Engineer: The target is a putative acetyltransferase from Massilia: MTVPLQPADSRFAIERATREDQVLLFRMLQFYYFEATQWSGEDLLEDGLFESDPAGVASYCEPDGVDAAWLLKVDGHPAGVVLVELIPFEGGQIRELADLFVMPKYRGLGLAEAATRKIVPGHEGPWLVSVFRKDERALRYWQGAFARLPFRSVQPGPHHALFHQFIINGDVPD

The starting binder is a nanobody: QVQLQESGGGLVQAGGSLRLSCAASGSFSRHAIMGWYRQAPGKQREFVAISKHLFTLLAGSVKGRFTISRDNAKNTVYLQMNSLEPEDTAVYYCNVIYVDDDYWGQGTQVTVSA

A model of the two together, with the target as the first chain:
Amino acid sequence: MTVPLQPADSRFAIERATREDQVLLFRMLQFYYFEATQWSGEDLLEDGLFESDPAGVASYCEPDGVDAAWLLKVDGHPAGVVLVELIPFEGGQIRELADLFVMPKYRGLGLAEAATRKIVPGHEGPWLVSVFRKDERALRYWQGAFARLPFRSVQPGPHHALFHQFIINGDVPD
Amino acid sequence: QVQLQESGGGLVQAGGSLRLSCAASGSFSRHAIMGWYRQAPGKQREFVAISKHLFTLLAGSVKGRFTISRDNAKNTVYLQMNSLEPEDTAVYYCNVIYVDDDYWGQGTQVTVSA
Repeated sequence: MTVPLQPADSRFAIERATREDQVLLFRMLQFYYFEATQWSGEDLLEDGLFESDPAGVASYCEPDGVDAAWLLKVDGHPAGVVLVELIPFEGGQIRELADLFVMPKYRGLGLAEAATRKIVPGHEGPWLVSVFRKDERALRYWQGAFARLPFRSVQPGPHHALFHQFIINGDVPD
Repeated sequence: QVQLQESGGGLVQAGGSLRLSCAASGSFSRHAIMGWYRQAPGKQREFVAISKHLFTLLAGSVKGRFTISRDNAKNTVYLQMNSLEPEDTAVYYCNVIYVDDDYWGQGTQVTVSA
């Protein structure tokens, strides 16, 4: 039996994490850290976790916090995470899509792009995307997303030796 | 404006350990990337380690021997250097990286004798 012609995004839930989600967020991020060891150099600790305290993600779960996390689900199952941070830029601040992770089982469904579209609504900006140069999978994702999603603009961000940096919708006049 | 103060350098015999500290002050974001670079005599400054967000990234030459850690409450980054080799002799610089700005400390000398 096939599931033809239904939009894949009808299966998706993309929602802000709340305080009740802190443990889930922490555990989802362990899978991301595991996958990242291919380039990061991080070692697993003796307790079976990467160097990450559950309290370290609490700020992303605060309803009035400057940081946010988004939980991605497919058919009700946890499937991914997006982290958003507010960071200094050009004498002010810029929002960063700091991390985007989808469990391998749920890749190829358009979930990451659906999440990006919801989190960066319309033509709002500017947003920063900063990708470690060694993270080739993440770079391939963003290059595809920049080609397919209806951003007003995508410009190179400032050069850095460790990162590819991109500014989304950053061409609004002063 | 970020100001950086490094400490913990010195002379150590091969196989020994040192711990470097770098405290950041001024206008500082907890999401700033903090890290360490080093410059040996006659060489270009090279990457050692950074702490970004929930990740660390270590240079291949120091994996398994160095550990970077961060105390966001004190705006301080640490470099624990174990199993030191003479090739680790360098001035070690603390670095804070923002999107469009890098800030550097004055450097602290680490000398590893054979």

Where do they meet?

Analyst: Numbering each chain sequentially, without an antibody scheme, the binder's CDR2 loop lies against target aromatics including Tyr32, Tyr33 and Trp39, near acidic Glu42, Glu85 and Asp99. CDR1 reaches target Ser59, Asp67 and Pro88, while CDR3 meets target Phe89, Glu90 and His160. All structures and outcomes here are predictions, with no measurements behind them.

Engineer: Binder Leu57 touches target Trp39, Ser40, Phe132 and Leu162, binder Leu58 grazes target Ser40 and Gly41, and binder Ile97 meets target His160. Is the L57I, L58Y, I97N mutant predicted to bind more strongly?

Analyst: Yes, stronger in the prediction, so it becomes the working design. Binder Tyr58 makes a backbone-to-backbone hydrogen bond with target Ser40 and lies against target Gly41 and Glu42. Position 57 loses target Leu162, and 97 only grazes target His160. Better seating of CDR2 may explain the gain, though no substitution is isolated.

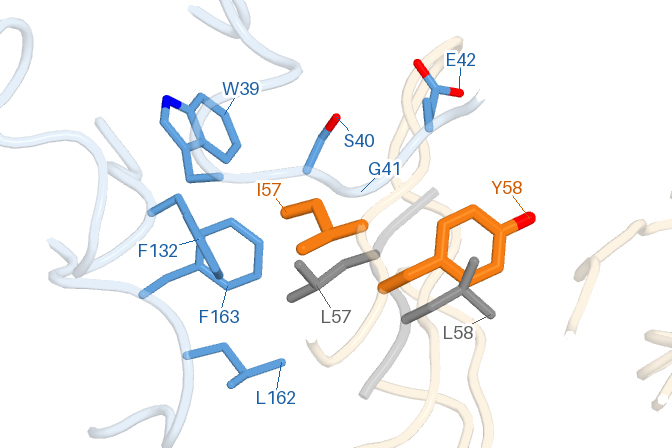
L57I and L58Y near target Trp39, Ser40 and Glu42, with old side chains gray, new ones orange and target residues blue. In every panel, a dashed line is a polar contact in that particular model; the text goes by what most predictions agree on, which may be fewer bonds.

Engineer: Binder Thr56 hydrogen-bonds to target Glu42, and binder Tyr98 rests on target Pro88. Would T56N with Y98L be a step backward?

Analyst: No, a predicted step forward, and both are kept. Binder Asn56 retains the hydrogen bond and fits more closely against target Glu42, while binder Leu98 hardly reaches target Pro88. The longer amide may suit the carboxylate, but either substitution could be responsible.

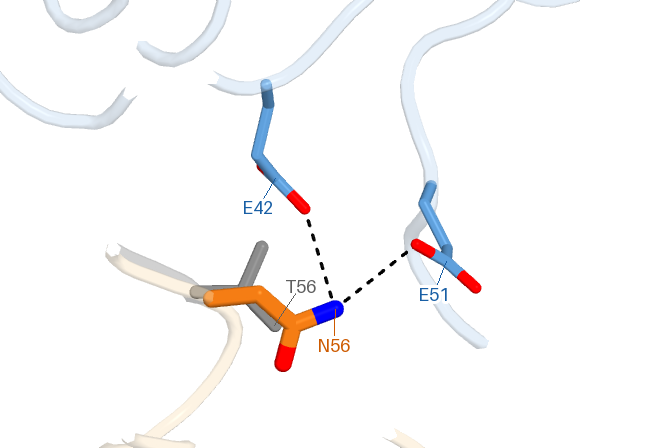
T56N beside target Glu42 and Glu51.

Engineer: Binder Ile33 touches target Phe163, binder Ile57 meets target Trp39, Ser40 and Phe132, and binder Tyr58 follows target Ser40 to Glu42. Say whether I33P, I57R and Y58R raise binding.

Analyst: They don't; they lower predicted binding sharply. Binder Arg58 gains a salt bridge to target Asp43, but binder Arg57 leaves target Trp39 and approaches the positive target Lys134. Position 56 also loses its hydrogen bond. Repulsion and lost hydrophobic contact are plausible causes, and the proline may strain the backbone despite keeping its contact.

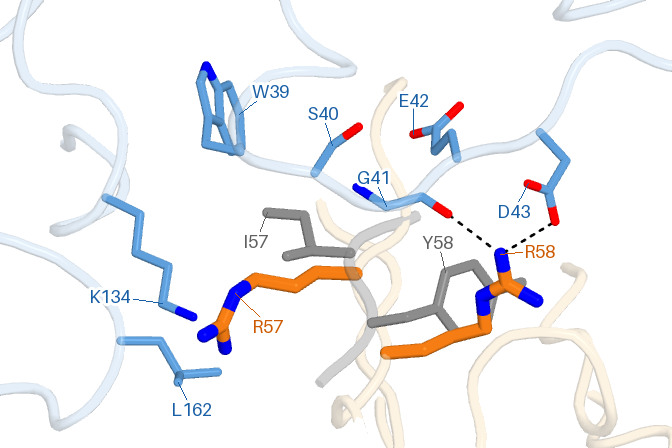
I57R and Y58R among target Trp39, Asp43 and Lys134.

Engineer: Binder Leu54 sits against target Tyr33 and Tyr60, and binder Leu98 skims target Pro88. Is the L54Q, L98E mutant a stronger binder?

Analyst: No, it is predicted to bind about as well, and ties leave the working design unchanged. Binder Gln54 makes only glancing contacts, while binder Glu98 settles against target Pro88. The effects may cancel, or both may be small.

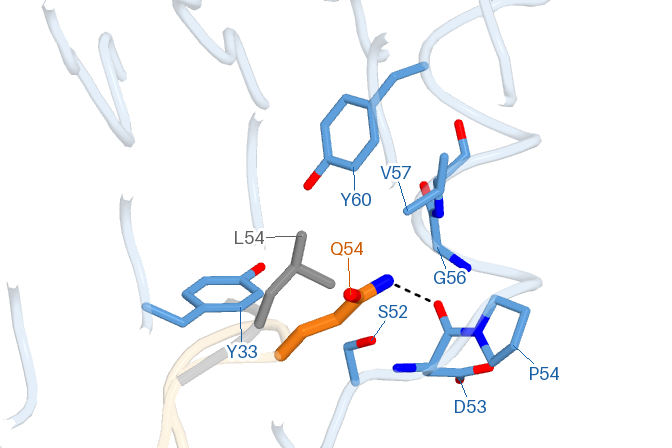
L54Q near target Tyr33, Val57 and Tyr60.

Engineer: Binder His53 now just brushes target Glu85. Binder Phe55 contacts target Tyr32, Tyr33, Ala36 and Trp39, and binder Asp100 meets target Phe89 and Glu90. Would H53S, F55M and D100E be a step backward?

Analyst: No, a computed step forward, and all three join the working design. Binder Ser53 hydrogen-bonds to target Glu85. Binder Met55 and Glu100 keep their predecessors' partners, including the like charge of target Glu90. A small hydroxyl may fit beside the acid better than a ring, and flexible methionine may adapt well to the aromatics, but their contributions can't be separated.

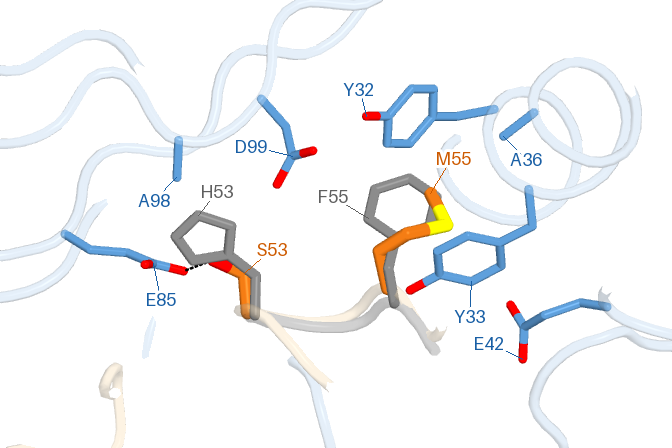
F55M and H53S with target Tyr32, Tyr33, Ala36 and Glu85.

Engineer: Binder Arg30 hydrogen-bonds to target Ser59 and forms a salt bridge with target Asp67. Binder Ile33 and Ile50 touch target Phe163, the latter also target Leu162. Say whether R30P, I33V and I50Q raise binding.

Analyst: They don't; modelled binding falls steeply. Binder Pro30 and Val33 have no stable contacts, while binder Gln50 keeps the same neighbours. Losing the salt bridge probably hurts, as may weakening the hydrophobic cover over target Phe163.

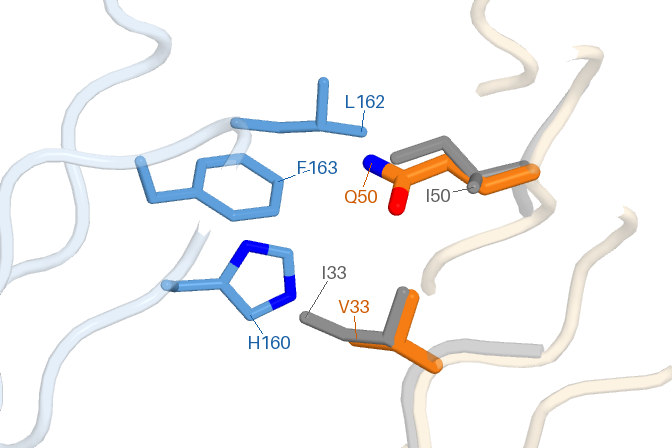
I50Q and I33V near target His160, Leu162 and Phe163.

Engineer: Binder His31 hydrogen-bonds to target Asp67 and Glu85, binder Leu54 touches target Tyr33, Tyr60 and Leu83, and binder Asn56 bonds to target Glu42. Is the H31L, L54V, N56H mutant a stronger binder?

Analyst: No, predicted binding is about the same. Binder Leu31 disengages, but binder Val54 adds target Leu29 and Tyr32, and binder His56 hydrogen-bonds to target Glu51 instead. Gains in CDR2 may offset the loss in CDR1.

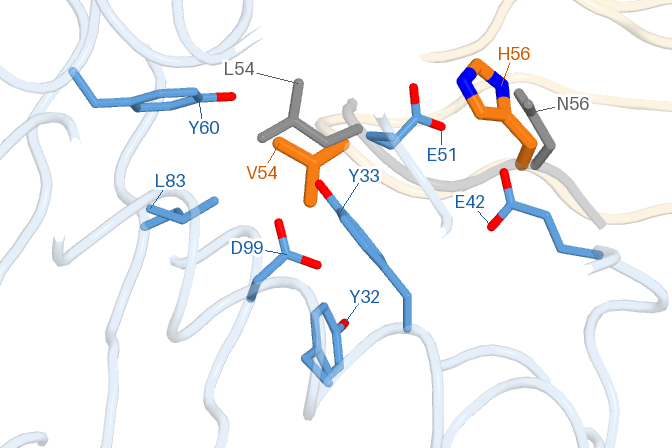
L54V and N56H among target Tyr32, Tyr33, Glu42 and Glu51.

Engineer: Binder Arg30 holds target Ser59 and Asp67, and binder Ser53 bonds to target Glu85. Would R30H with S53L be a step backward?

Analyst: Yes, predicted binding worsens. Binder His30 scarcely reaches target Asp67, and binder Leu53 trades its hydrogen bond for contact with target Tyr60. Histidine is shorter than arginine and mostly neutral, and leucine has no donor, so both acids probably lose useful partners.

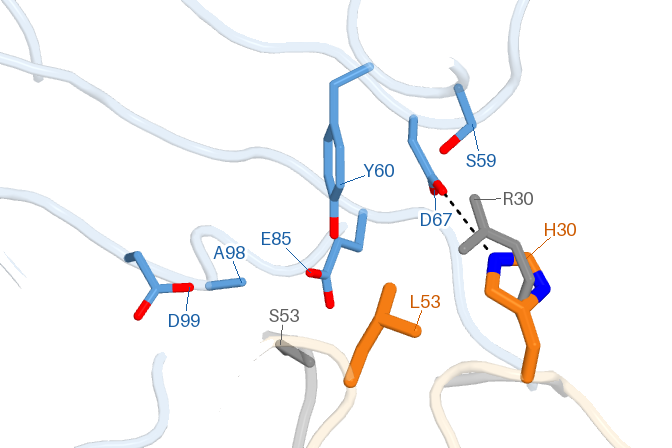
S53L and R30H with target Ser59, Tyr60, Asp67 and Glu85.

Engineer: Binder Arg30 and His31 share target Asp67, and the histidine also meets target Glu85 and Ile87. Say whether R30K with H31F raises binding.

Analyst: It doesn't; computed binding is flat. Binder Lys30 reproduces arginine's hydrogen bond and salt bridge. Binder Phe31 keeps histidine's neighbours without its hydrogen bonds, suggesting that those bonds are dispensable.

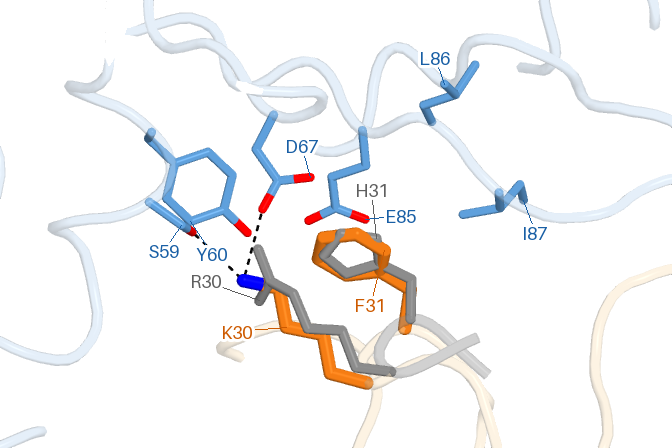
H31F and R30K beside target Ser59, Asp67, Glu85 and Ile87.

Engineer: Binder Arg30 pairs with target Asp67, binder Ser53 with target Glu85, and binder Ile57 touches target Trp39, Ser40 and Phe132. Is the R30D, S53T, I57V mutant a stronger binder?

Analyst: No, it is predicted to be weaker. Binder Thr53 preserves the hydrogen bond, but binder Asp30 has no lasting contact and the shorter Val57 loses target Trp39. Reversing the charge opposite an acid is a likely cost, perhaps compounded by the missing methyl group at 57.

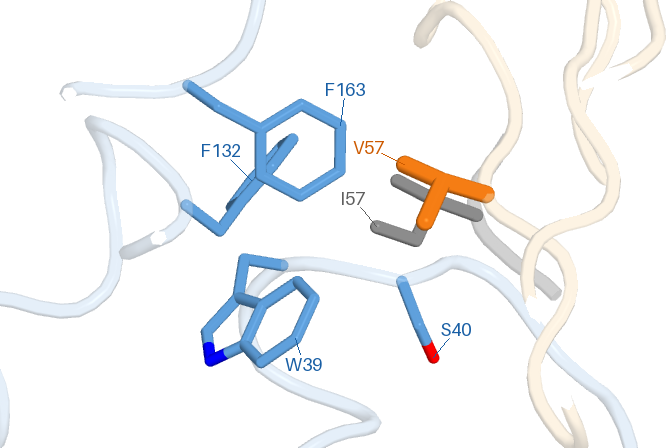
I57V near target Trp39, Ser40 and Phe132.

Engineer: Binder Met55 lies against target Tyr32, Tyr33, Ala36 and Trp39, while binder Asn56 and Tyr58 both touch target Glu42. Would M55L, N56R and Y58K be a step backward?

Analyst: No, the prediction is more like standing still. Binder Arg56 and Lys58 form salt bridges with target Glu42, the lysine also with target Asp43, but binder Leu55 loses target Tyr33 and Ala36. That loss may cancel a gain, or the bridges may barely repay the cost of stripping water from the charges.

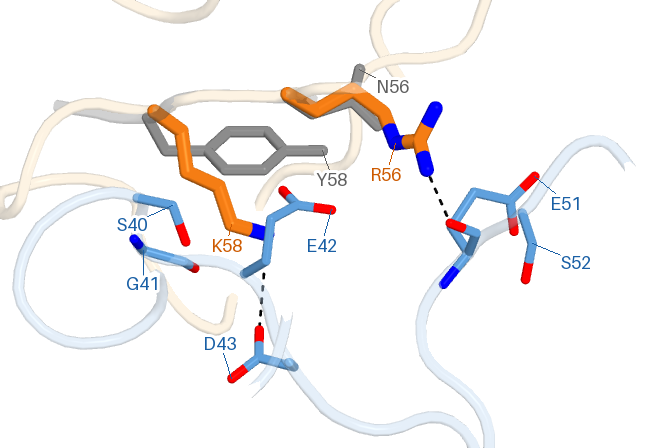
Y58K and N56R with target Glu42, Asp43 and Glu51.

Engineer: Binder Leu54 and Met55 share target Tyr33 in the aromatic patch, and binder Tyr58 runs along target Ser40 to Glu42. Say whether L54P, M55W and Y58L raise binding.

Analyst: They don't; they greatly lower predicted binding. Binder Pro54 loses target Tyr60, binder Trp55 loses target Ala36 while bonding to target Asp99, and binder Leu58 keeps the existing contacts. Binder Ser53 also loses its bond to target Glu85, so a rigid proline beside a bulky tryptophan may distort the loop.

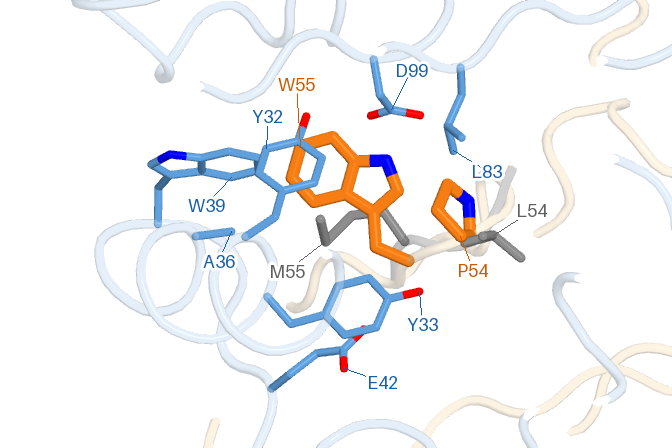
M55W and L54P among target Tyr33, Ala36, Trp39 and Asp99.

Engineer: Binder Ser53 bonds to target Glu85, and binder Asn97 rests against target His160. Is the S53G, N97D mutant a stronger binder?

Analyst: No, weaker binding is expected. Binder Asp97 gains a hydrogen bond to target His160, but binder Gly53 hardly contacts target Glu85. Removing the hydroxyl and loosening the backbone could explain the drop, although the new charge may contribute.

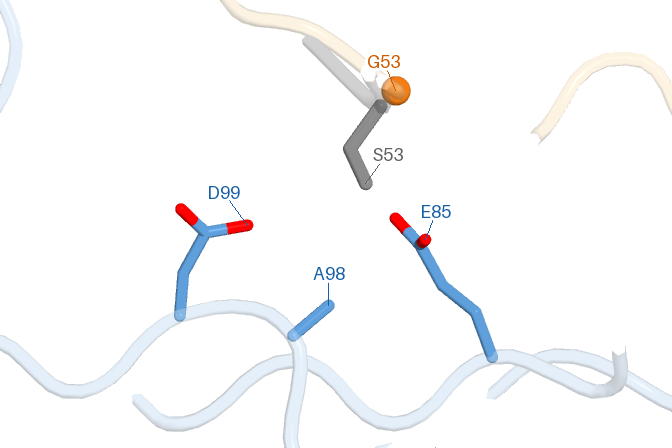
S53G beside target Glu85, Ala98 and Asp99.

Engineer: Binder Ser29, Ile33 and Asn97 touch target Pro88, Phe163 and His160, respectively. Would S29P, I33A and N97L be a step backward?

Analyst: Yes, modelled binding worsens. Binder Pro29 keeps its contact and binder Leu97 adds target Phe163, but binder Ala33 and Ile50 both lose that ring. Poorer packing there is a plausible cause, as is proline constraining CDR1.

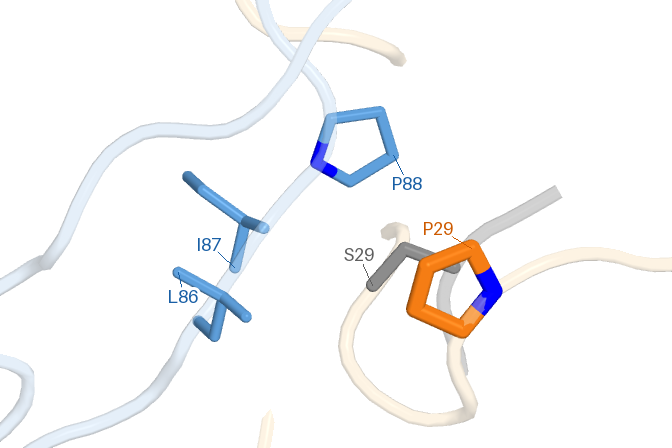
S29P near target Leu86, Ile87 and Pro88.

Engineer: With binder Ser29 on target Pro88, binder Ile33 on target Phe163 and binder Met55 in the aromatic patch, say whether S29T, I33V and M55E raise binding.

Analyst: They don't; predicted binding drops. Binder Thr29 adds target Ile87, and binder Val33 keeps its contact. Binder Glu55 hydrogen-bonds to target Tyr32 but gives up target Tyr33, Ala36 and Trp39 and sits near target Asp99. A carboxylate probably suits neither the hydrophobic surface nor the neighbouring acid.

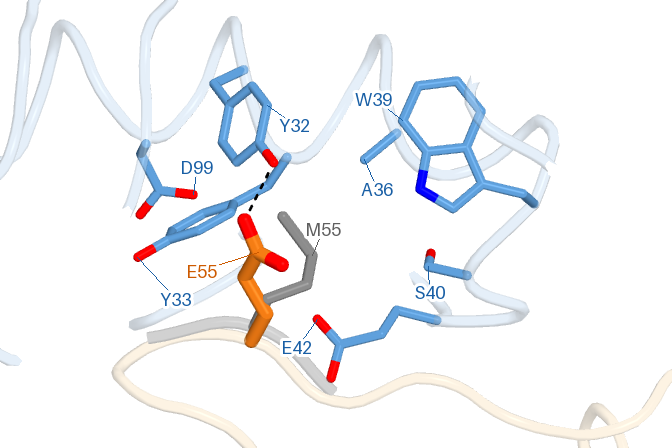
M55E among target Tyr32, Tyr33, Trp39 and Asp99.

Engineer: Binder Ile33 and Ile50 share target Phe163, and binder Ser53 bonds to target Glu85. Is the I33N, I50F, S53Y mutant a stronger binder?

Analyst: No, it's a weaker binder in the prediction. Binder Phe50 retains its partners, but binder Asn33 only skims target His160 and Phe163, and binder Tyr53 meets target Tyr60 in place of the acid. The lost hydrogen bond and thinner hydrophobic contact may outweigh new bonds at binder positions 56 and 97.

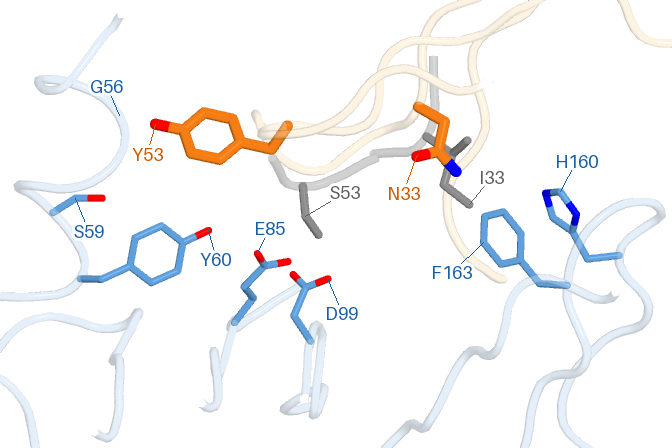
S53Y and I33N with target Tyr60, Glu85, His160 and Phe163.

Engineer: Binder Ser29 touches target Pro88, binder Arg30 holds target Ser59 and Asp67, and binder Leu54 meets target Tyr33, Tyr60 and Leu83. Would S29R, R30K and L54V be a step backward?

Analyst: No, computed binding stays about level. Binder Arg29 leaves target Pro88 for a salt bridge with target Asp67, binder Lys30 keeps both interactions, and binder Val54 adds target Tyr32. A second cation may add little to an acid that is already paired.

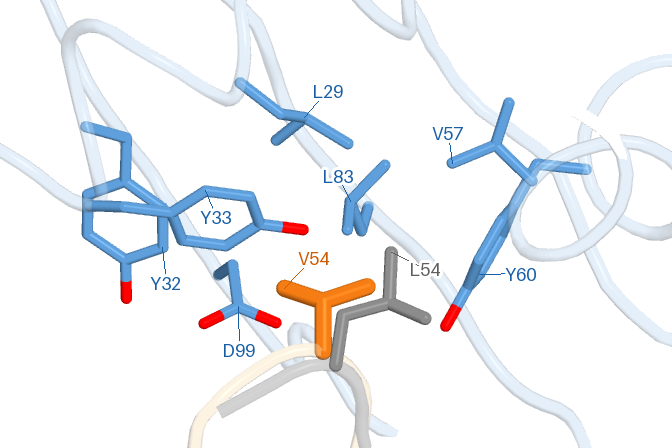
L54V near target Tyr32, Tyr33, Tyr60 and Leu83.

Engineer: From those same contacts, binder Ser29 on target Pro88 and binder Leu54 on target Tyr33, Tyr60 and Leu83, say whether S29W with L54I raises binding.

Analyst: It doesn't; predicted binding is flat. Binder Trp29 finds no stable partner, while binder Ile54 adds target Tyr32 and Asp99, plus a backbone hydrogen bond to target Tyr33. The contact at 29 seems expendable, and the aliphatic side chains at 54 look roughly interchangeable.

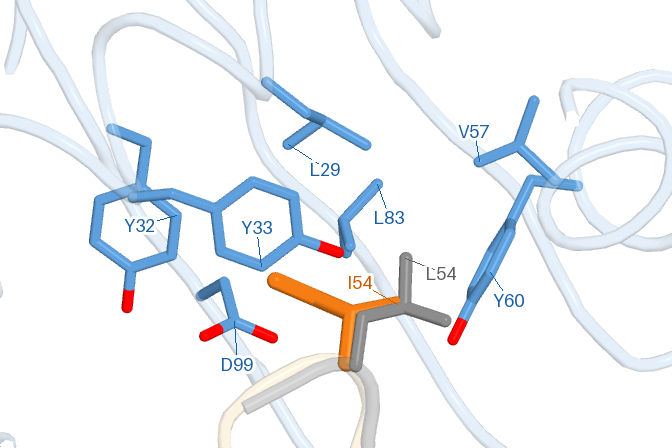
L54I among target Tyr32, Tyr33, Tyr60 and Asp99.

Engineer: Which design comes out best overall?

Analyst: The working design carrying H53S, F55M, T56N, L57I, L58Y, I97N, Y98L and D100E. It is predicted to bind far better than the start, and its modelled interface is confident.

Its sequence is: QVQLQESGGGLVQAGGSLRLSCAASGSFSRHAIMGWYRQAPGKQREFVAISKSLMNIYAGSVKGRFTISRDNAKNTVYLQMNSLEPEDTAVYYCNVNLVEDDYWGQGTQVTVSA

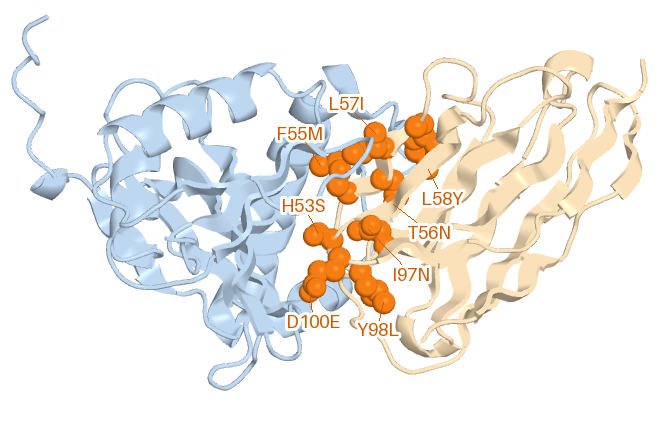
The final complex, with the target pale blue, the binder pale orange and side chains that differ from the start as orange spheres.

Engineer: What does this target want from a binder?

Analyst: The substitutions come in groups, so each preference is an inference. In CDR2, the predictions favor serine at 53 for target Glu85, a flexible hydrophobe such as methionine at 55 for the aromatic patch, and isoleucine at 57 for target Trp39 and Phe132. They also favor a hydrogen-bond donor at 56 and tyrosine, or perhaps lysine, at 58 beside target Glu42.

Elsewhere they favor arginine or lysine at binder position 30 for target Asp67, and isoleucines at 33 and 50 over target Phe163. Positions 29, 31 and 54 are more tolerant. Binder Lys52 pairs with target Glu96, and binder Phe47 and Val99 add hydrophobic contacts, but their importance is untested.

The predictions argue against removing the positive charge at 30, replacing isoleucine at 33, putting glycine or bulky residues at 53, combining proline at 54 with tryptophan at 55, and placing an acid at 55 or a base at 57, where each meets a like charge on the target.